User: The target is the glycan binding protein Y3-like domain-containing protein from Monilinia vaccinii-corymbosi.

Target sequence: MKLFNLSIFTVLSLTSSTAHADCFTTGYVGVPSLAYNQIEKICGEDLAGNLAINLSKGKCLPLQSFHYDFTIYNLKKGQNSLSVGDCVAYMKKQIACSRGGDTSYSNIGWRFVADPNAGDCLH

Starting binder: MKKVNFKGMSLEEFLEYLEKNAEKFSFEDIDPELLSPEQLKVYELFKQKAKKRKSFTAADYIAFFRIYLEYLRSQ

Computed backbone of the complex, before any changes:
């Protein structure tokens, strides 16, 4: 009799809802931990909220030897609202790609880009 | 449409011009010889970022212009 297998299957079924990321295959290799430390602030202050049709928002995060560009795009045919929690969760999926990611999620109507590049934002 | 000589513009003025006029011309039609060294650096940076993206549209260029305008103004 193998009682521990039933418990494992129940826990695993609760974690089946995940979105993928489309990772860049070329470009600068970022440092995810540095971006993770800042993305909650960036989402709360700069990115999350309501966005009209065809608009985008972005933020350049300078990190001493390189930077990340974070961008969100409203894909709905009307205004769309992005929570801070969703902004953080979906952007973290892009940051987890070593060269960043660029992923459209048609189910929520958002495209997220995390894009590490050499140098400062403009300095 | 005649080529614009951007060398007399600050970087902020350059980015503002590009954002305001994105519908009127292709970013890739800008003559690099009509750019200051600082404008050329930013122009080449934006071309490199745009090439990397899954899709390449005027919206991507406008997003880049707005990101870097906000950054310049926050200095």
């Amino acid at each position: 009799m193998k009682l521990f297998n039933l418990s494992i299957f129940t826990v695993l079924s609760l974690t089946s809802s995940t979105a993928h990321a489309d990772c860049f295959t070329t470009g600068y290799v970022g440092v995810p931990s540095l971006a993770y430390n800042q993305i909650e602030k960036i989402c709360g202050e700069d990115l999350a909220g309501n966005l009209a049709i065809n608009l985008s928002k972005g933020k350049c995060l300078p990190l001493q030897s390189f930077h990340y560009d974070f961008t969100i795009y409203n894909l709905k045919k009307g205004q769309n609202s992005l929570s801070v929690g969703d902004c953080v969760a979906y952007m973290k999926k892009q940051i987890a790609c070593s060269r960043g990611g660029d992923t459209s999620y048609s189910n929520i109507g958002w495209r997220f880009v995390a894009d590490p590049n050499a140098g400062d934002c403009l300095h | 449409m005649k080529k614009v000589n951007f060398k007399g513009m600050s970087l902020e003025e350059f980015l503002e011009y590009l954002e305001k006029n994105a519908e009127k011309f292709s970013f890739e039609d800008i003559d690099p010889e009509l750019l200051s060294p600082e404008q050329l650096k930013v122009y080449e940076l934006f071309k490199q970022k745009a090439k990397k993206r899954k899709s390449f549209t005027a919206a991507d260029y406008i997003a880049f212009f707005r990101i870097y305008l906000e950054y310049l103004r926050s200095q």

Reply: All structures and binding changes here are computed predictions, not observations.

User: The first variant changes the binder's glutamate 23 to serine, lysine 49 to arginine, alanine 59 to methionine and phenylalanine 64 to arginine. Lys49, in helix 2, contacts the target's His67, Asp69 and Asn117; the others touch little or nothing. Does predicted affinity rise?

Reply: Yes, predicted affinity improves greatly, making this the template. The pose shifts. Arg49 keeps the lysine's partners and adds the target's His123 backbone, Met59 rests against its Tyr73, and Arg64 pairs with its Asp69. Ser23 stays uninvolved. This variant alone cannot apportion credit.

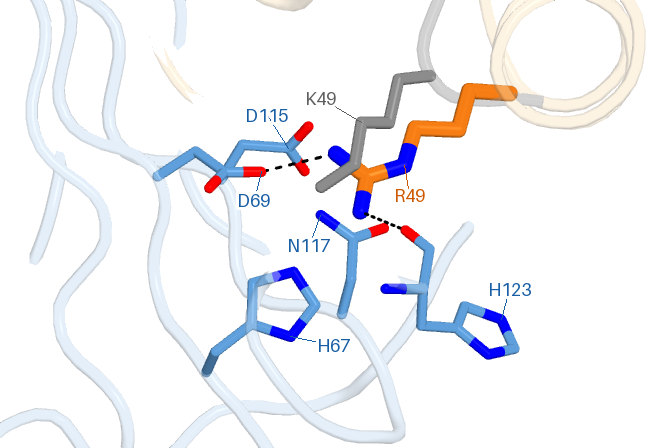
Lysine 49 to arginine near the target's His67, Asp69 and His123, with the old side chain gray, the new orange and target residues blue. Dashes in these pictures mark polar contacts in a single prediction; the text counts only contacts that most of the models share.

User: Take leucine 45 to glycine, arginine 49 to phenylalanine, tyrosine 71 to histidine and leucine 72 to alanine. Besides Arg49's contacts, these cover the target's Cys121, Leu122 and His123. Would the binder be expected to lose grip?

Reply: Yes, its modelled grip loosens greatly. The pose moves, Phe49 lies against the target's Phe24, and the smaller residues retain little packing. Losing both a salt bridge and hydrophobic cover probably hurts.

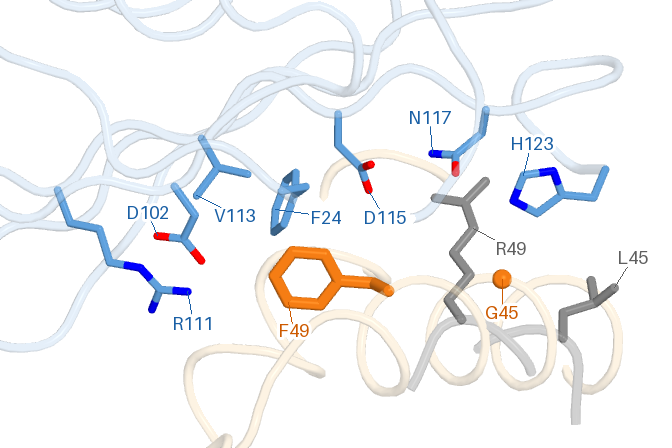
Arginine 49 to phenylalanine and leucine 45 to glycine, with the target's Phe24 and His123.

User: Classify glutamate 70 to glutamine: enhancing, neutral or detrimental? This helix 3 residue grazes the target's Gly58.

Reply: Neutral, by prediction, so the template stays. Gln70 only brushes the target's Gly58 and Lys59, suggesting that the charge matters little here.

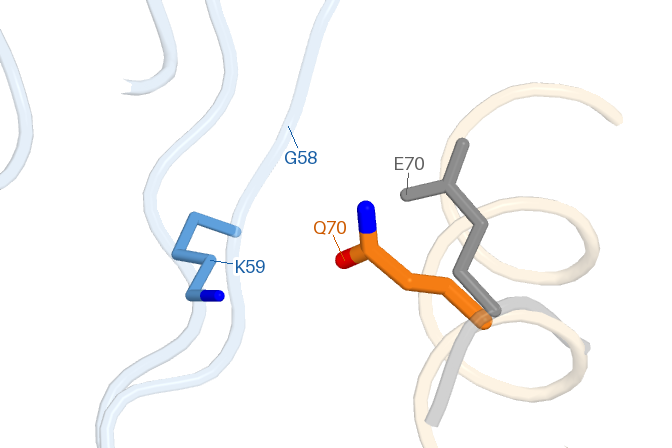
Glutamate 70 to glutamine beside the target's Gly58 and Lys59.

User: Is the variant with lysine 52 to arginine and arginine 66 to glutamine predicted to bind worse? Lys52, in helix 2, makes a backbone hydrogen bond to the target's Thr26; Arg66, in helix 3, hydrogen-bonds to its Ser56.

Reply: Yes, far worse in the prediction. Arg52 gains a salt bridge to the target's Asp115, but Gln66 no longer bonds to its Ser56. That loss may be responsible, though neither edit is isolated.

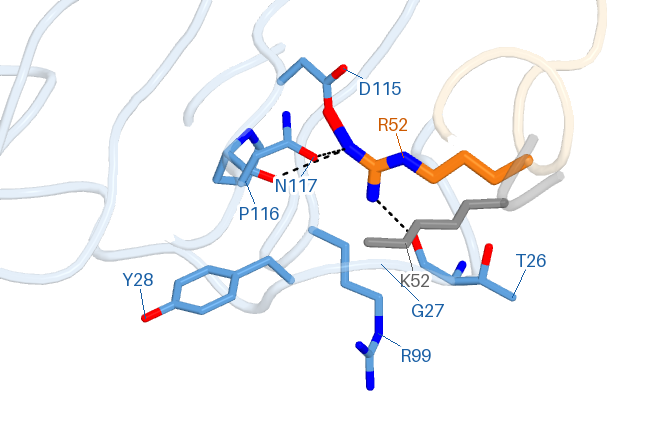
Lysine 52 to arginine near the target's Thr26, Gly27 and Asp115.

User: Could isoleucine 67 to threonine tighten the modelled hold? It packs from helix 3 against the target's Gly58 and Cys60.

Reply: No, the expected hold is much looser. Thr67 still reaches both, but a smaller, polar side chain probably covers this strand less well. The binder's Arg64 also loses its bond to the target's Cys121 backbone.

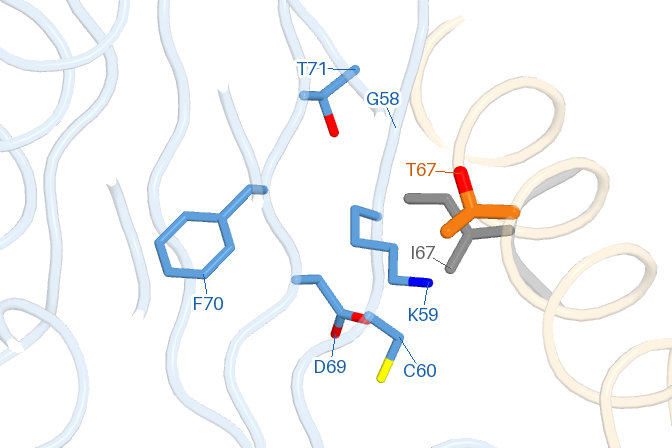
Isoleucine 67 to threonine over the target's Gly58, Lys59 and Cys60.

User: Is methionine 59 to asparagine expected to make a better or worse binder? Met59, in helix 3, leans on the target's Tyr73.

Reply: A worse one, as modelled. Asn59 barely reaches the target's Asn54 and Tyr73. A short amide likely suits the aromatic ring less than flexible, nonpolar methionine.

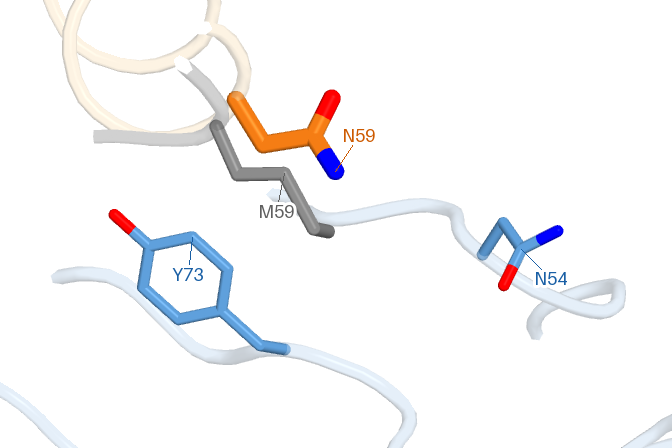
Methionine 59 to asparagine beside the target's Asn54 and Tyr73.

User: Is there a computed affinity gain from arginine 64 to lysine with leucine 72 to tyrosine, both in helix 3? Arg64 contacts the target's Asp69 and Cys121 backbone, and Leu72 its Leu122.

Reply: No, predicted affinity falls. Lys64 bridges the target's Asp69 and Asp115 but loses the backbone bond, while Tyr72 keeps the leucine's partner. The binder's Arg66 also releases the target's Ser56 backbone. The cause remains unclear.

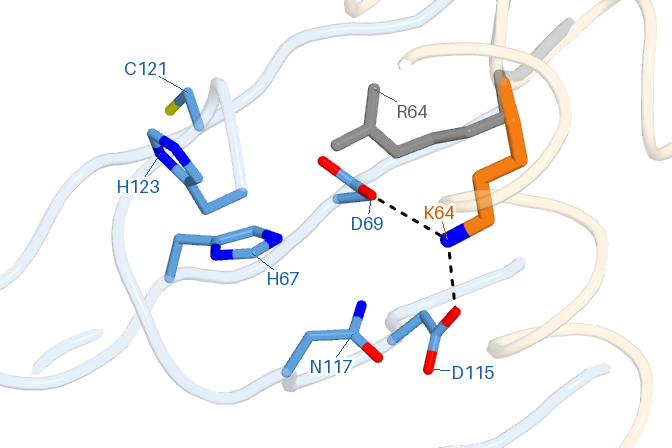
Arginine 64 to lysine near the target's Asp69, Asp115 and Cys121.

User: Would methionine 59 to phenylalanine with isoleucine 67 to valine loosen the modelled grip? The old residues cover the target's Tyr73, Gly58 and Cys60.

Reply: Yes, the predicted grip loosens greatly, and no reliable pose emerges. A rigid ring may fit poorly, or valine may be too short, but there are no contacts to judge by.

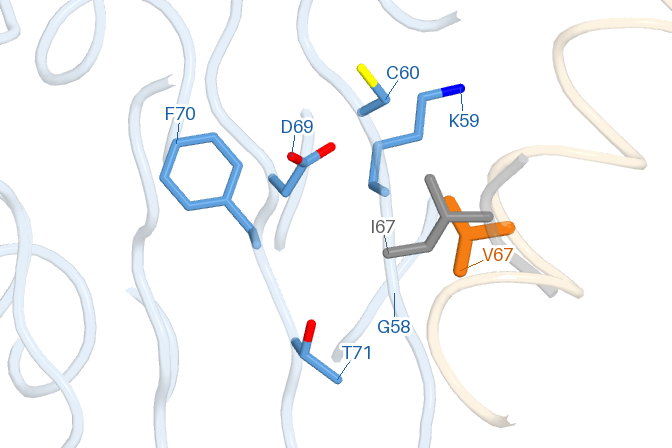
Isoleucine 67 to valine with the target's Gly58, Lys59 and Cys60.

User: How would you classify arginine 49 to asparagine, alanine 63 to lysine, arginine 64 to glutamine and isoleucine 67 to valine together? Both arginines pair with the target's Asp69, Ala63 touches its Tyr73, and Ile67 its Gly58 and Cys60.

Reply: Strongly detrimental in the model, which cannot place the binder confidently. Removing both positive partners of the target's Asp69 is one possible cause, and crowding by the binder's Lys63 another.

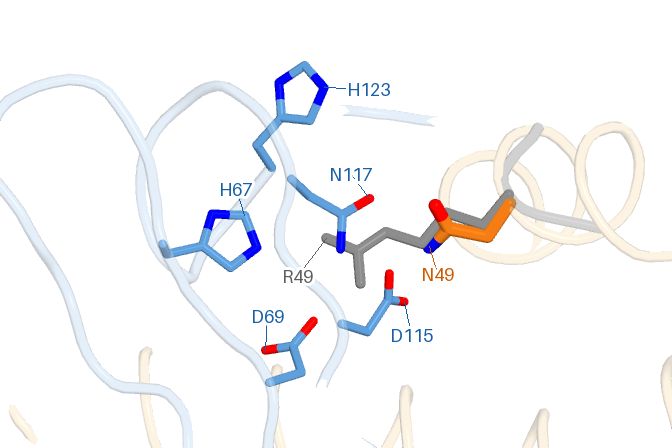
Arginine 49 to asparagine, laid onto the template's pose near the target's His67 and Asp69.

User: Is the variant with only arginine 49 to lysine expected to bind worse? The arginine reaches the target's His67, Asp69, Asn117 and His123.

Reply: Yes, predicted binding is far worse. Lys49 keeps only the target's His123. Lysine reached the other partners in the starting design, but arginine's longer reach and broad guanidinium group seem to secure them better here.

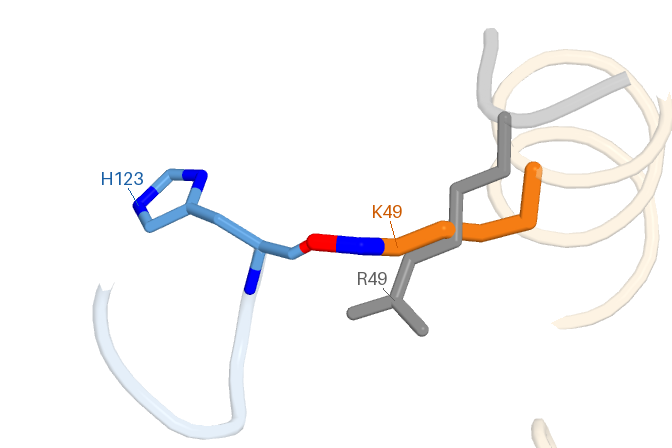
Arginine 49 to lysine by the target's His123, with the old binder laid onto the new pose.

User: Could tyrosine 68 to methionine give a tighter predicted hold? This helix 3 ring sits against the target's Leu122.

Reply: No, the computed hold is much looser. Met68 only skims the target's Cys121 and Leu122, and the binder's Arg49 loses some contacts. The ring probably supplies a broad packing surface that methionine lacks.

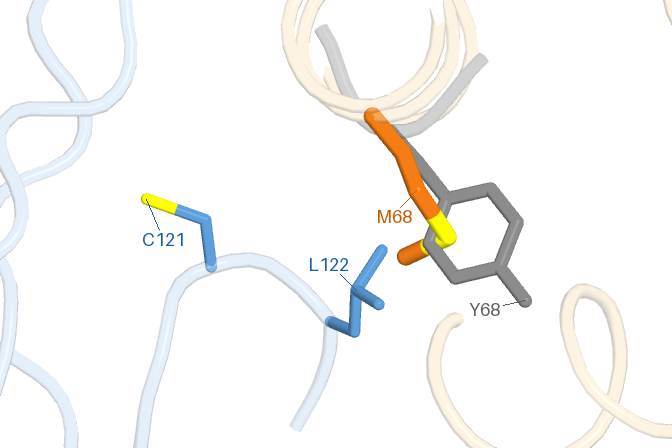
Tyrosine 68 to methionine beside the target's Cys121 and Leu122.

User: Is the prediction better or worse with aspartate 60 to glutamate, arginine 64 to glycine, arginine 66 to glutamine and tyrosine 71 to arginine? In order, these helix 3 residues contact the target's Tyr73 and Arg111, Asp69 and Cys121, Ser56, and Cys121 and Leu122.

Reply: A much worse binder is predicted, with no trustworthy pose. Glycine may weaken the helix, and arginine may suit the nonpolar patch poorly, but the effects cannot be separated.

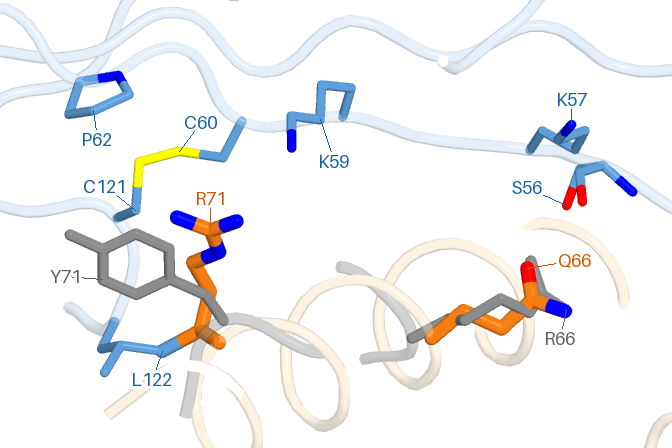
Tyrosine 71 to arginine and arginine 66 to glutamine, with the target's Ser56, Cys121 and Leu122.

User: Does arginine 49 to lysine with tyrosine 71 to leucine raise computed affinity? Arg49 anchors around the target's Asp69, while Tyr71 covers its Cys121 and Leu122.

Reply: No, predicted affinity drops sharply and the pose is uncertain. Lys49 is already costly alone, so this says little about Leu71.

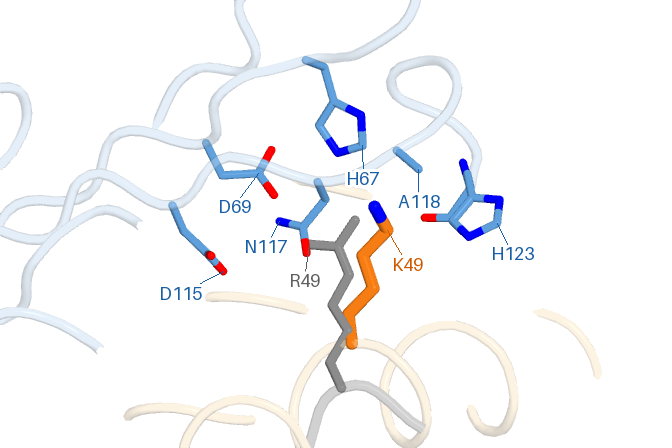
Arginine 49 to lysine, laid onto the template's pose near the target's Asp69 and His123.

User: Would lysine 52 to serine with arginine 53 to tyrosine be predicted to cost grip? Lys52 bonds to the target's Thr26; Arg53, in the following loop, touches its Phe24 and pairs with its Asp115.

Reply: Yes, the expected grip is far looser, without a dependable pose. Removing positive charge near the target's Asp115 is a plausible reason.

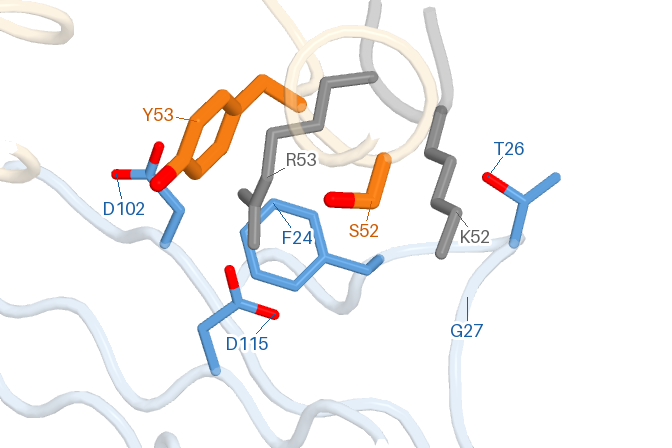
Arginine 53 to tyrosine and lysine 52 to serine, with the target's Phe24, Thr26 and Asp115.

User: Classify phenylalanine 14 to tyrosine with arginine 66 to lysine. Phe14, in helix 1, has no steady target contact; Arg66 hydrogen-bonds to the target's Ser56.

Reply: Enhancing, by prediction, and this becomes the template. Lys66 preserves those bonds, and Tyr14 stays off the interface. The binder's Glu70 now pairs with the target's Lys59, and Ile67 also packs against its Asp69. These adjustments may help, but neither edit can be credited separately.

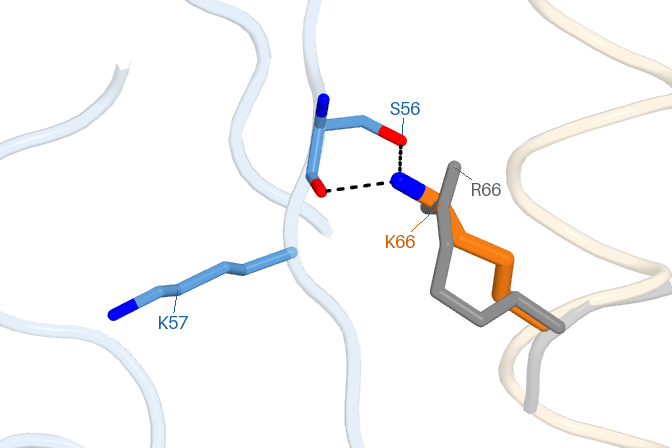
Arginine 66 to lysine beside the target's Ser56 and Lys57.

User: Is the arginine 64 to phenylalanine variant expected to bind worse? Arg64 now pairs with the target's Asp69 and bonds to its Cys121 and His123 backbones.

Reply: No, it is predicted to bind better and becomes the template. Phe64, the starting residue, merely grazes the target's Asp69. The contacts do not explain the gain, but Arg64's salt bridge appears dispensable.

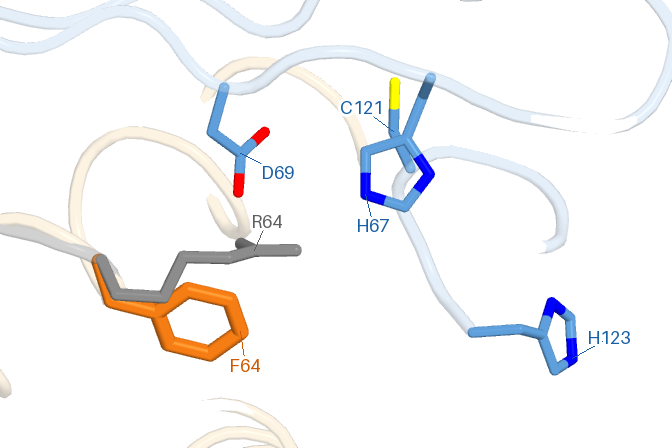
Arginine 64 to phenylalanine near the target's Asp69, Cys121 and His123.

User: Which design is best overall, and what does this target want?

Reply: The latest template has a confidently modelled interface and is predicted to bind far better than the start. It carries Tyr14, Ser23, Arg49, Met59 and Lys66.

Final sequence: MKKVNFKGMSLEEYLEYLEKNASKFSFEDIDPELLSPEQLKVYELFKQRAKKRKSFTAMDYIAFFKIYLEYLRSQ

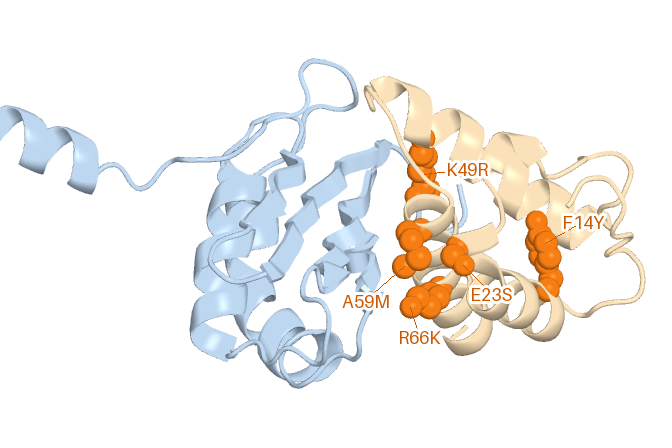
The final complex, with the target pale blue, the binder pale orange and side chains differing from the start as orange spheres.

The predictions favor arginine at binder position 49, facing the target's His67, Asp69 and Asn117. They also favor nonpolar cover: Ile67 over the target's Gly58 to Cys60, and Tyr68 against its Leu122. Methionine is preferred to asparagine at binder position 59, and phenylalanine to arginine at 64.

Less certainly, since these were only edited in combination, they favor positive residues at binder positions 52 and 53 near the target's Asp115, Asp60 by its Tyr73 and Arg111, and a long hydrogen-bond donor at 66 for its Ser56. The same caution applies to keeping the binder's Leu45, Tyr71 and Leu72 around the target's Leu122.

The predictions argue against lysine at binder position 49, threonine at 67 and methionine at 68, and against assuming that an extra salt bridge raises predicted affinity.